Biochemist: The target is an RNA 2',3'-cyclic phosphodiesterase from an unclassified Acidobacteriota bacterium, possibly just one domain of it. The starting design is a 91-residue minibinder.

Target: MRLFVAVELEPRVAAQIAECSRELRRRAEAMAPRARVSWVPPERLHVTVRFIGQADETRVTAIGSALEPALTTRRFDIVAAGMGAFPERGRPRVLWAGVTGGQDALGNLAREVSGRLESCGVARDERPFRPHVTLARIRDPGGLRSGPLLAGLVDQVFGSSPVDAITLFESRPSSSGHVDVPLRRTRLG

Starting design: GLEELYAELESLLAEVIRDSAALRDMMREMREDAEEIARQGLSDEALEDYVFDVLADILESQGQQEPFFRNPDVFDDVFDLWLEIIRTLRR

Predicted complex (target, then binder):
């Protein structure tokens, strides 16, 4: 199973992001109809807290047990705002919506989750935590250019989303991309 | 054979990943994921799209997204070779 831990978005915030993502999709199709872009569907929009990767059944069970108790990190809000691409200029490879509030609290949450997962053979992630919502991955940008694509959208505000739980997901392949299967929900303090 | 393909993959990854421990971690992850993807029985078209998405996930999780996307020719070569490895495992 391919596993990750994420925070889900409040439905109204997810809908605001999805509306803006549909505008990006329209622009991309007009600008570069031959570009190969994988758009994240609205039901899969999330903020990844910890990517785990491939796990066998024994490790999945251990991870589930490690995440069974409520977390000590207290509930908080995040603010979803901003849009960007990576690279910022030229031919984009990733399109994302930003998190502009609650980053420190998400960082604390990510450290607690990583700490629980160490006993399961999931190495600690020492890198700076950079929360975001992936909207699309671009296999072949063709004629896409980040600046024109994002024009007028970089300062969008999508809203405040409460964080009161994390969800352990399995990422499964499908004929139309990925399906994220919830395996466990763990409450915050 | 398969081990020659993995040796070539490691050489390509080493063009971007300078740290020995990071390179070993990347190779370990890509070997494990290749074996799992090969077992999933995807159509040829679905396989290619899924392999791309998984590679992008691995690069992000290993802190290598930025370096590889700034070296798109190396990224494309890594993707093509890894897809060939997965196709070889499926046979």
């Amino acid at each position: 199973m391919r596993l990750f831990v994420a925070v889900e978005l409040e439905p109204r915030v997810a809908a605001q992001i999805a509306e803006c993502s549909r505008e990006l999709r329209r622009r991309a199709e007009a600008m570069a109809p031959r570009a190969r872009v994988s758009w994240v569907p609205p039901e899969r929009l999330h903020v990844t807290v910890r990517f785990i990767g491939q796990a066998d059944e024994t490790r999945v069970t251990a991870i589930g047990s490690a995440l069974e108790p409520a977390l000590t990190t207290r509930r908080f809000d995040i603010v979803a705002a901003g849009m960007g691409a990576f690279p910022e200029r030229g031919r984009p490879r990733v399109l994302w919506a930003g998190v502009t509030g609650g980053q420190d609290a998400l960082g604390n949450l990510a450290r607690e989750v990583s700490g629980r997962l160490e006993s399961c053979g999931v190495a600690r992630d020492e890198r700076p935590f950079r929360p975001h919502v992936t909207l699309a991955r671009i296999r072949d940008p063709g004629g896409l250019r980040s600046g024109p694509l994002l024009a007028g959208l970089v300062d969008q505000v999508f809203g405040s989303s409460p964080v009161d739980a994390i969800t352990l997901f399995e990422s499964r392949p499908s004929s139309s991309g990925h399906v994220d299967v919830p395996l466990r929900r763990t409450r915050l303090g | 054979g398969l081990e020659e393909l993995y040796a070539e993959l490691e050489s390509l990854l080493a063009e971007v990943i300078r740290d020995s421990a990071a390179l070993r971690d990347m190779m370990r992850e890509m070997r494990e994921d290749a074996e799992e993807i090969a077992r999933q029985g995807l159509s040829d078209e679905a396989l290619e799209d899924y392999v791309f998405d998984v590679l992008a996930d691995i690069l992000e999780s290993q802190g290598q997204q930025e370096p590889f996307f700034r070296n798109p020719d190396v990224f494309d070569d890594v993707f093509d070779l890894w897809l060939e490895i997965i196709r070889t495992l499926r046979r």

What does the site look like?

Structural biologist: It is a set of strands and neighbouring loops rich in arginine, including Arg2, Arg36, Arg93, Arg137 and Arg139, with rings from Phe51, Phe86, Pro173 and His178. The binder meets it mainly through its third helix. Every structure and binding effect we discuss is computed, not measured.

Biochemist: Binder Arg70, in the fourth helix, rests against target Phe86. Does R70E improve predicted recognition of the target?

Structural biologist: No, recognition is about the same. Glu70 makes no lasting contact, while binder Phe69 picks up target Pro87. The arginine seems dispensable, and the starting sequence remains our working design.

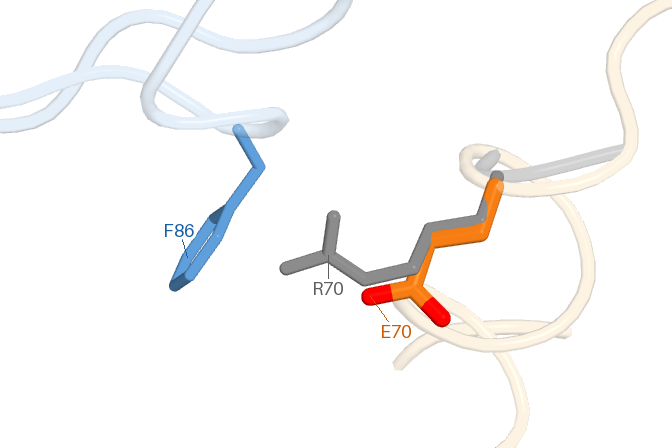
R70E beside target Phe86, with the old side chain in gray, the new one in orange and target residues in blue. Each close-up shows one of several predicted models, with close polar atoms joined by dashes; the text goes by what most predictions agree on, which may be fewer bonds.

Biochemist: Binder Ala56, in the third helix, touches target Arg137. If the A56L mutant were built, would it be expected to beat the working design?

Structural biologist: Most likely, yes. Leu56 lies against the same arginine, which binder Asp53 now touches too, although binder Glu60 loses its salt bridge there. Leucine probably covers more of the arginine's hydrocarbon stem than a methyl group can. A56L joins the working design.

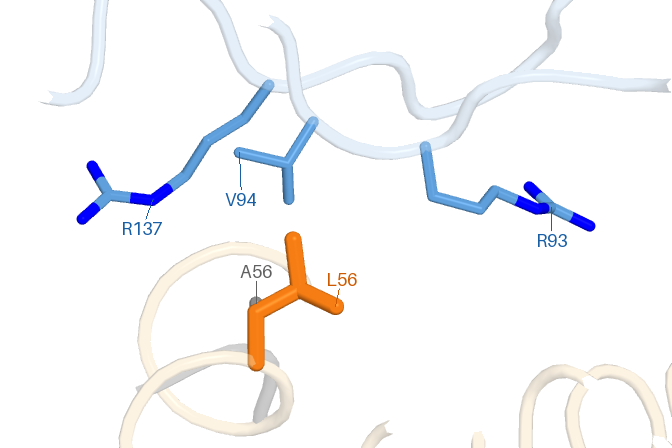
A56L with target Arg93, Val94 and Arg137.

Biochemist: Binder Phe69, in the fourth helix, meets target Phe86, Pro87 and Arg93. Does F69L weaken or strengthen the modelled association?

Structural biologist: Neither. Leu69 reaches the same partners, so a nonpolar side chain apparently serves here without being aromatic. We keep Phe69.

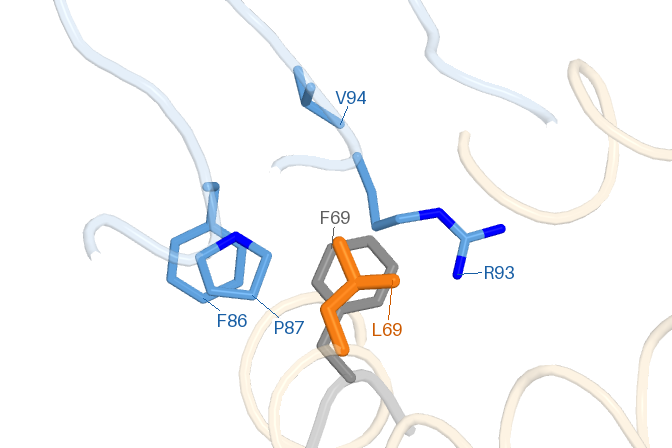
F69L among target Phe86, Pro87, Arg93 and Val94.

Biochemist: Binder Glu48, in the third helix, forms salt bridges with target Arg36 and Arg139. Is recognition predicted to improve with E48R?

Structural biologist: Yes, it improves, and we carry E48R forward. Arg48 sits near target Arg36, a pairing of like charges that hardly explains the gain. The benefit may be indirect: binder Asp53 gains a salt bridge to target Arg139, binder Asp49 settles against that arginine, and binder Tyr50 reaches target Gly177.

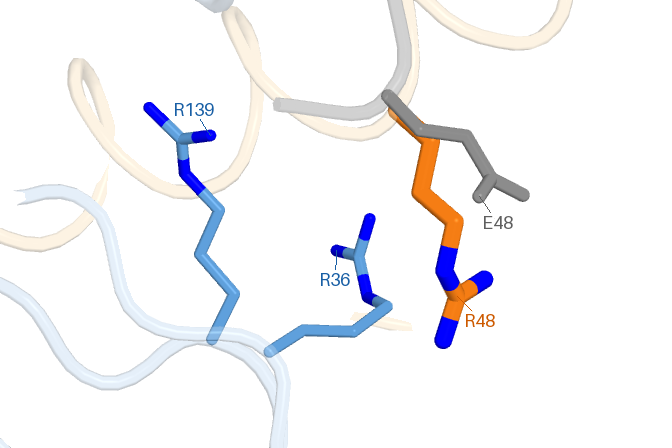
E48R near target Arg36 and Arg139.

Biochemist: In the second helix, binder Asp33 pairs with target Arg2. Would a D33E mutant be expected to outdo the working design?

Structural biologist: Probably not; they'd be even. The longer Glu33 keeps the salt bridge and hydrogen-bonds to the side chain and backbone of target Gln54, but binder Asp76 loses a salt bridge to target Arg91. Either acid seems adequate, and Asp33 stays.

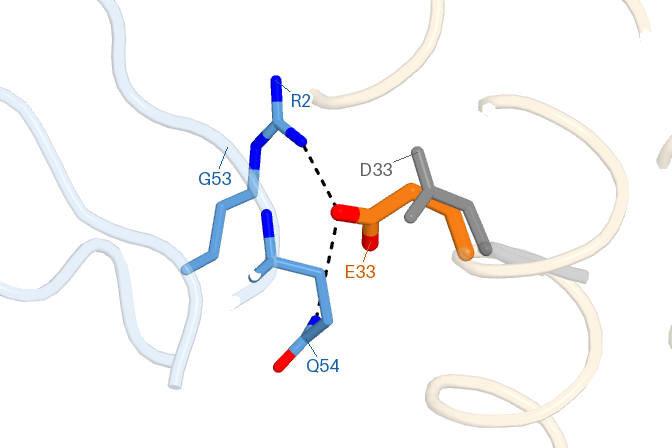
D33E with target Arg2, Gly53 and Gln54.

Biochemist: Binder Phe52, in the third helix, nestles against target Arg93, Ile138 and Arg139. What does F52E do to the predicted association?

Structural biologist: It weakens it greatly. Glu52 forms a salt bridge with Arg139 but lets go of Arg93 and Ile138. A charge pair probably cannot replace a ring covering the nonpolar parts of these residues.

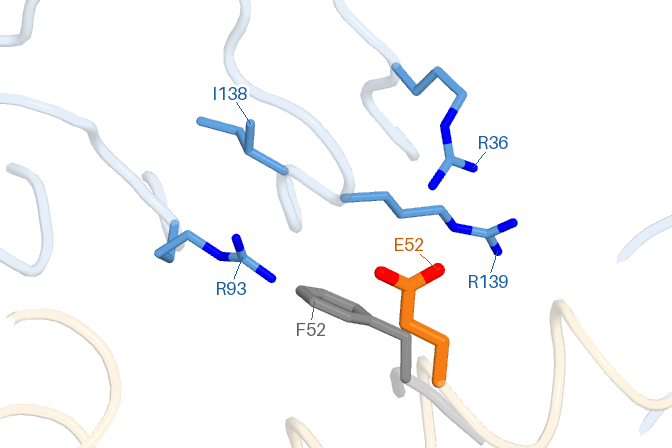
F52E with target Arg36, Arg93, Ile138 and Arg139.

Biochemist: Further along that helix, binder Glu60 leans on target Phe51. Does E60L give better recognition in the model?

Structural biologist: No, recognition worsens. Leu60 touches target Phe86 instead, and binder Asp57 also loses Phe51. The leucine may draw this end of the helix away from a more favorable seat.

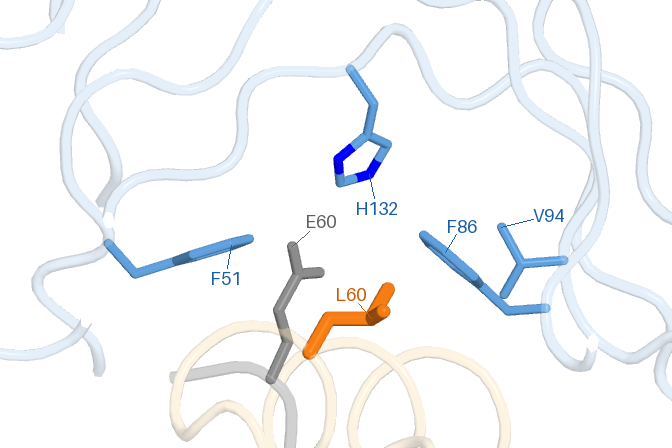
E60L among target Phe51, Phe86, Val94 and His132.

Biochemist: Now Y50A, L56P and E66L together. Binder Tyr50 contacts target Pro173, Gly177 and His178, binder Leu56 covers target Arg137, and binder Glu66 pairs with target Arg130. Would this mutant be expected to beat the working design?

Structural biologist: Probably not; it would fall far short. The prediction cannot place it reliably on the target, so there are no new contacts to read. Proline may disrupt the third helix, and the tyrosine ring and a salt bridge go too, but we cannot single out a cause.

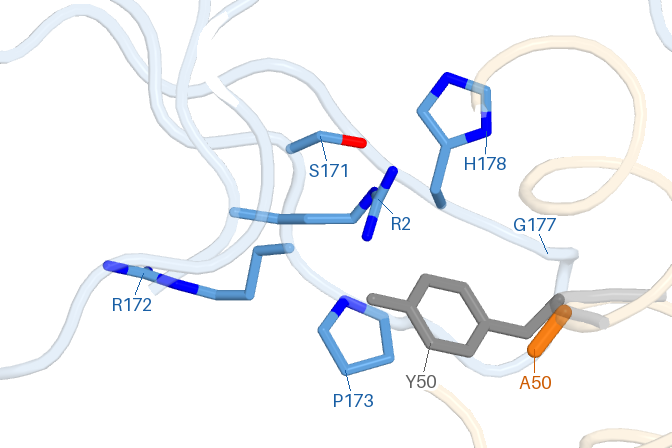
Y50A, with the mutant overlaid on the working design's pose, near target Arg2, Ser171, Arg172, Pro173, Gly177 and His178.

Biochemist: Back to binder Phe52, against target Arg93, Ile138 and Arg139. Does F52W weaken or strengthen the computed association?

Structural biologist: It weakens it sharply. Trp52 keeps those partners, but binder Asp53 loses its salt bridge to Arg139, and binder Tyr50 loses target Gly177. The bigger ring may displace the helix. Taken with F52E, this suggests the spot needs both nonpolar surface and a particular size.

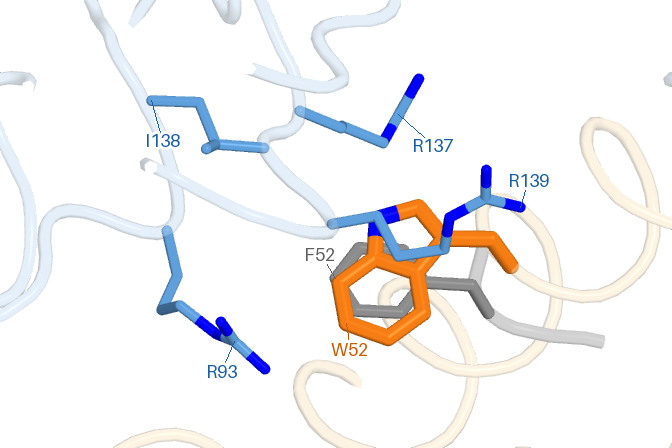
F52W with target Arg93, Arg137, Ile138 and Arg139.

Biochemist: Binder Gln40, in the loop before the third helix, grazes target Pro173. Does Q40W improve predicted recognition?

Structural biologist: No, it gets worse. Trp40 lies against target Arg172 and Pro173, but binder Ala46, Tyr50 and Glu60 lose target Ser175, Gly177 and Phe51, respectively. Added bulk in the loop may shift the whole helix.

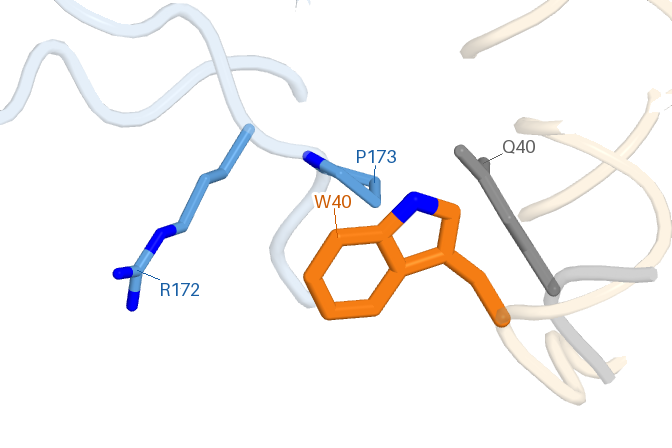
Q40W beside target Arg172 and Pro173.

Biochemist: Binder Ala46, early in the third helix, sits against target Ser175. If A46V were built, should we expect it to bind better than the working design?

Structural biologist: Probably not; it would trail by a wide margin. Val46 only brushes target Ser174 and Ser175, and binder Tyr50 loses target Gly177. Valine branches close to the backbone, which may crowd this spot or unsettle the helix.

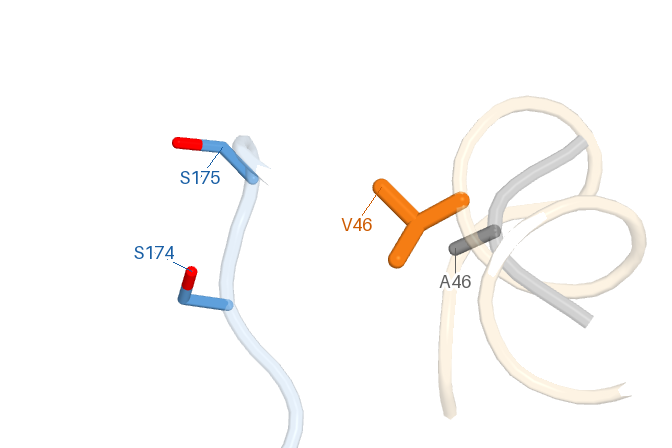
A46V next to target Ser174 and Ser175.

Biochemist: Binder Leu56 covers target Arg137. Which way does L56E move the modelled association?

Structural biologist: It weakens it greatly. Glu56 touches Arg137 without forming a salt bridge, and binder Asp53 loses its contact with that arginine. Since leucine also beats alanine, this position seems to call for a sizeable nonpolar group.

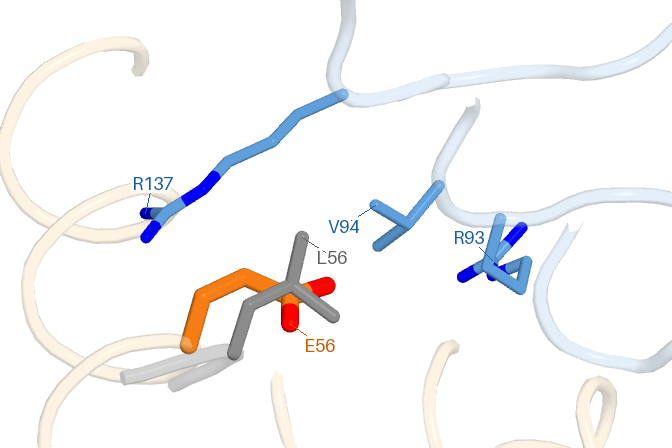
L56E with target Arg93, Val94 and Arg137.

Biochemist: Next come Y50F, D53N and P72V together. Binder Tyr50 contacts target Pro173, Gly177 and His178. Binder Asp53 touches target Arg137, pairs with Arg139 and hydrogen-bonds to His178. Binder Pro72, in the fifth helix, skims target Arg91. Does predicted recognition improve?

Structural biologist: No, it is far worse. Phe50 keeps Pro173 and His178 but loses Gly177. Asn53 hydrogen-bonds to Arg137, giving up the salt bridge and the hydrogen bond to His178. Val72 lightly touches target Pro87 and Arg93. The missing hydroxyl, the missing charge or the replaced proline could each contribute; this mutant cannot separate them.

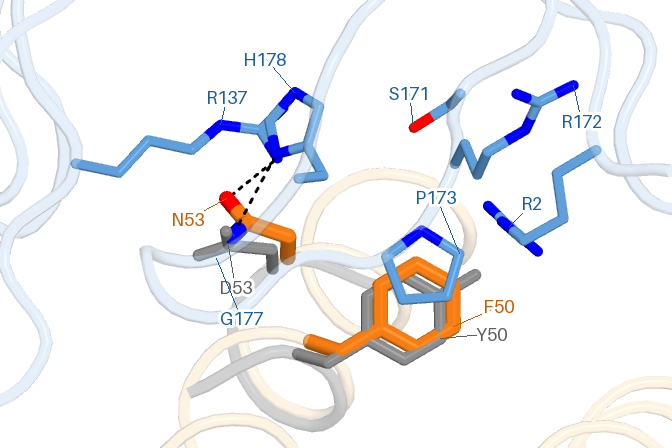
Y50F and D53N with target Arg2, Arg137, Ser171, Arg172, Pro173, Gly177 and His178.

Biochemist: Return to binder Ala46, against target Ser175. Would an A46S mutant be expected to surpass the working design?

Structural biologist: Probably not; they'd be level. Ser46 makes only glancing contact with target Ser174 and Ser175, as valine does, so those contacts don't explain the difference between them. Small, unbranched side chains seem to suit the position. We keep Ala46.

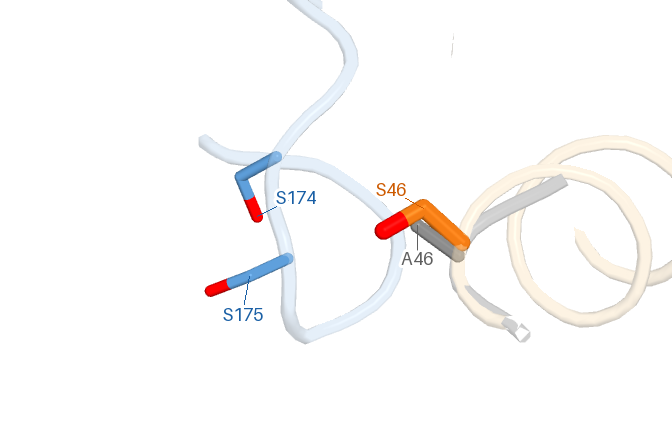
A46S next to target Ser174 and Ser175.

Biochemist: Binder Glu66, in the fourth helix, forms a salt bridge with target Arg130. Does E66S weaken or strengthen the predicted association?

Structural biologist: It weakens it. Ser66 has no stable partner on the target. Serine is short and uncharged, so the lost salt bridge is a plausible cause, even though binder Asp53 and Asp57 gain others.

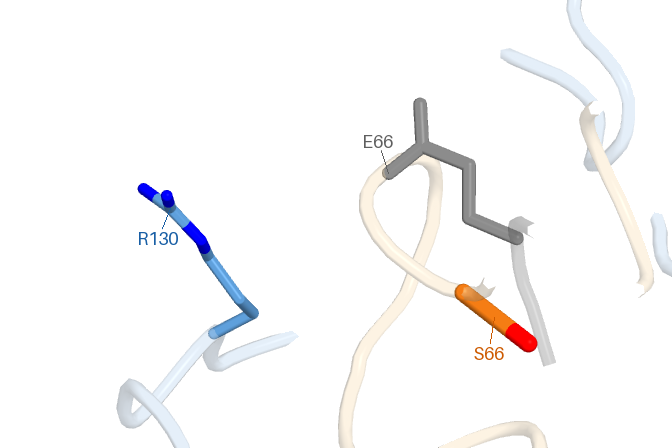
E66S near target Arg130.

Biochemist: Binder Asp49, in the third helix, pairs with target Arg36 and Arg139. Does D49W improve recognition in the model?

Structural biologist: No, it is essentially unchanged. Trp49 spreads across target Arg36, Val37, Ser38 and Arg139, while binder Glu45 takes up a salt bridge with Arg139. The broad ring contact and the substitute acid may offset the lost charge pairs. Asp49 stays.

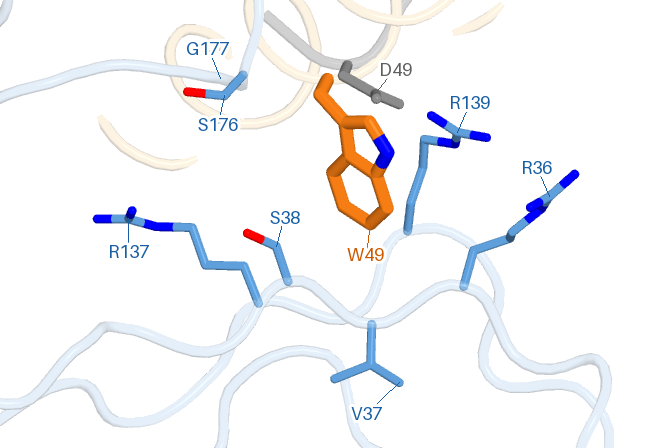
D49W with target Arg36, Val37, Ser38, Arg137, Arg139, Ser176 and Gly177.

Biochemist: Now D53Y, D57M and D77A together. Binder Asp53 touches target Arg137, pairs with Arg139 and hydrogen-bonds to His178. Binder Asp57 touches target Phe51 and pairs with Arg137. Binder Asp77, in the fifth helix, has no regular target partner. Would this mutant be expected to beat the working design?

Structural biologist: Most likely, yes. Tyr53 lies against target Arg137, Ser171 and His178 and hydrogen-bonds to Ser171. Met57 reaches target Arg2 and Phe51, while Ala77 stays clear of the target. Binder Glu45 now pairs with target Arg36 and Arg139. Larger, less polar side chains may fill the site better than the short acids, but no one substitution can take the credit. All three enter the working design.

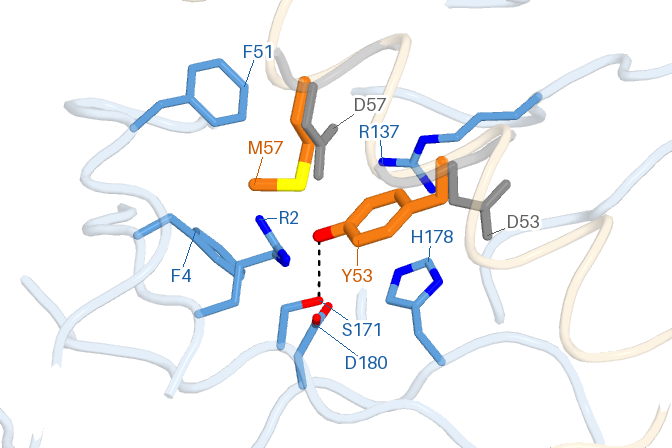
D53Y and D57M with target Arg2, Phe4, Phe51, Arg137, Ser171, His178 and Asp180.

Biochemist: Binder Ser61, late in the third helix, lightly touches target Phe51 and Arg127. Does S61G weaken or strengthen the computed association?

Structural biologist: Neither. Gly61 makes a backbone hydrogen bond to Arg127, while binder Tyr50 loses a hydrogen bond to target Arg2. The serine side chain appears to add little, and we leave it in place.

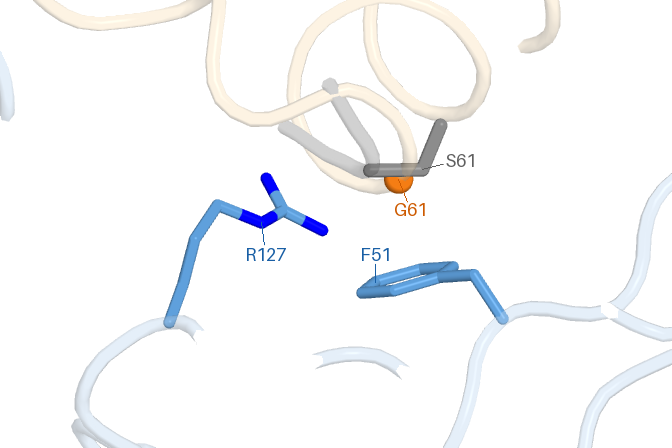
S61G beside target Phe51 and Arg127.

Biochemist: Which design comes out best overall?

Structural biologist: The one carrying E48R, D53Y, A56L, D57M and D77A. It is predicted to bind far better than the start, and its interface is modelled with confidence.

Final design: GLEELYAELESLLAEVIRDSAALRDMMREMREDAEEIARQGLSDEALRDYVFYVLLMILESQGQQEPFFRNPDVFDAVFDLWLEIIRTLRR

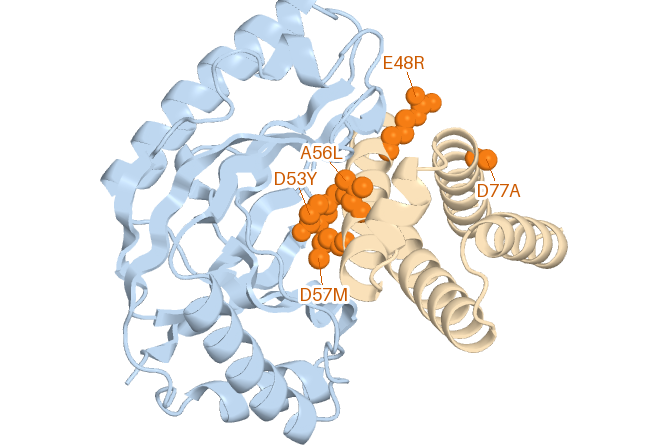
The whole final complex, with the target in pale blue, the binder in pale orange and side chains that differ from the start as orange spheres.

Biochemist: So what does this target want from a binder?

Structural biologist: The predictions favor a helix that covers the target's arginines and nearby rings with well-fitted, largely nonpolar side chains. Binder Phe52 lies against target Arg93, Ile138 and Arg139, and binder Leu56 against Arg137. Binder Tyr50, Tyr53 and Met57 extend that surface toward target Pro173, His178 and Phe51, though none is assessed alone. Binder position 69 takes phenylalanine or leucine, and position 46 alanine or serine.

Around that core, the predictions favor keeping binder Glu60 and Glu66, and arginine over glutamate at 48. Binder Asp33, Glu45, Asp49 and Asp76 supply salt bridges, although tryptophan does as well at 49. They argue against glutamate at 52 or 56, tryptophan at 40 or 52, and valine at 46. On this positively charged site, how a side chain fits appears to matter more than simply adding negative charge.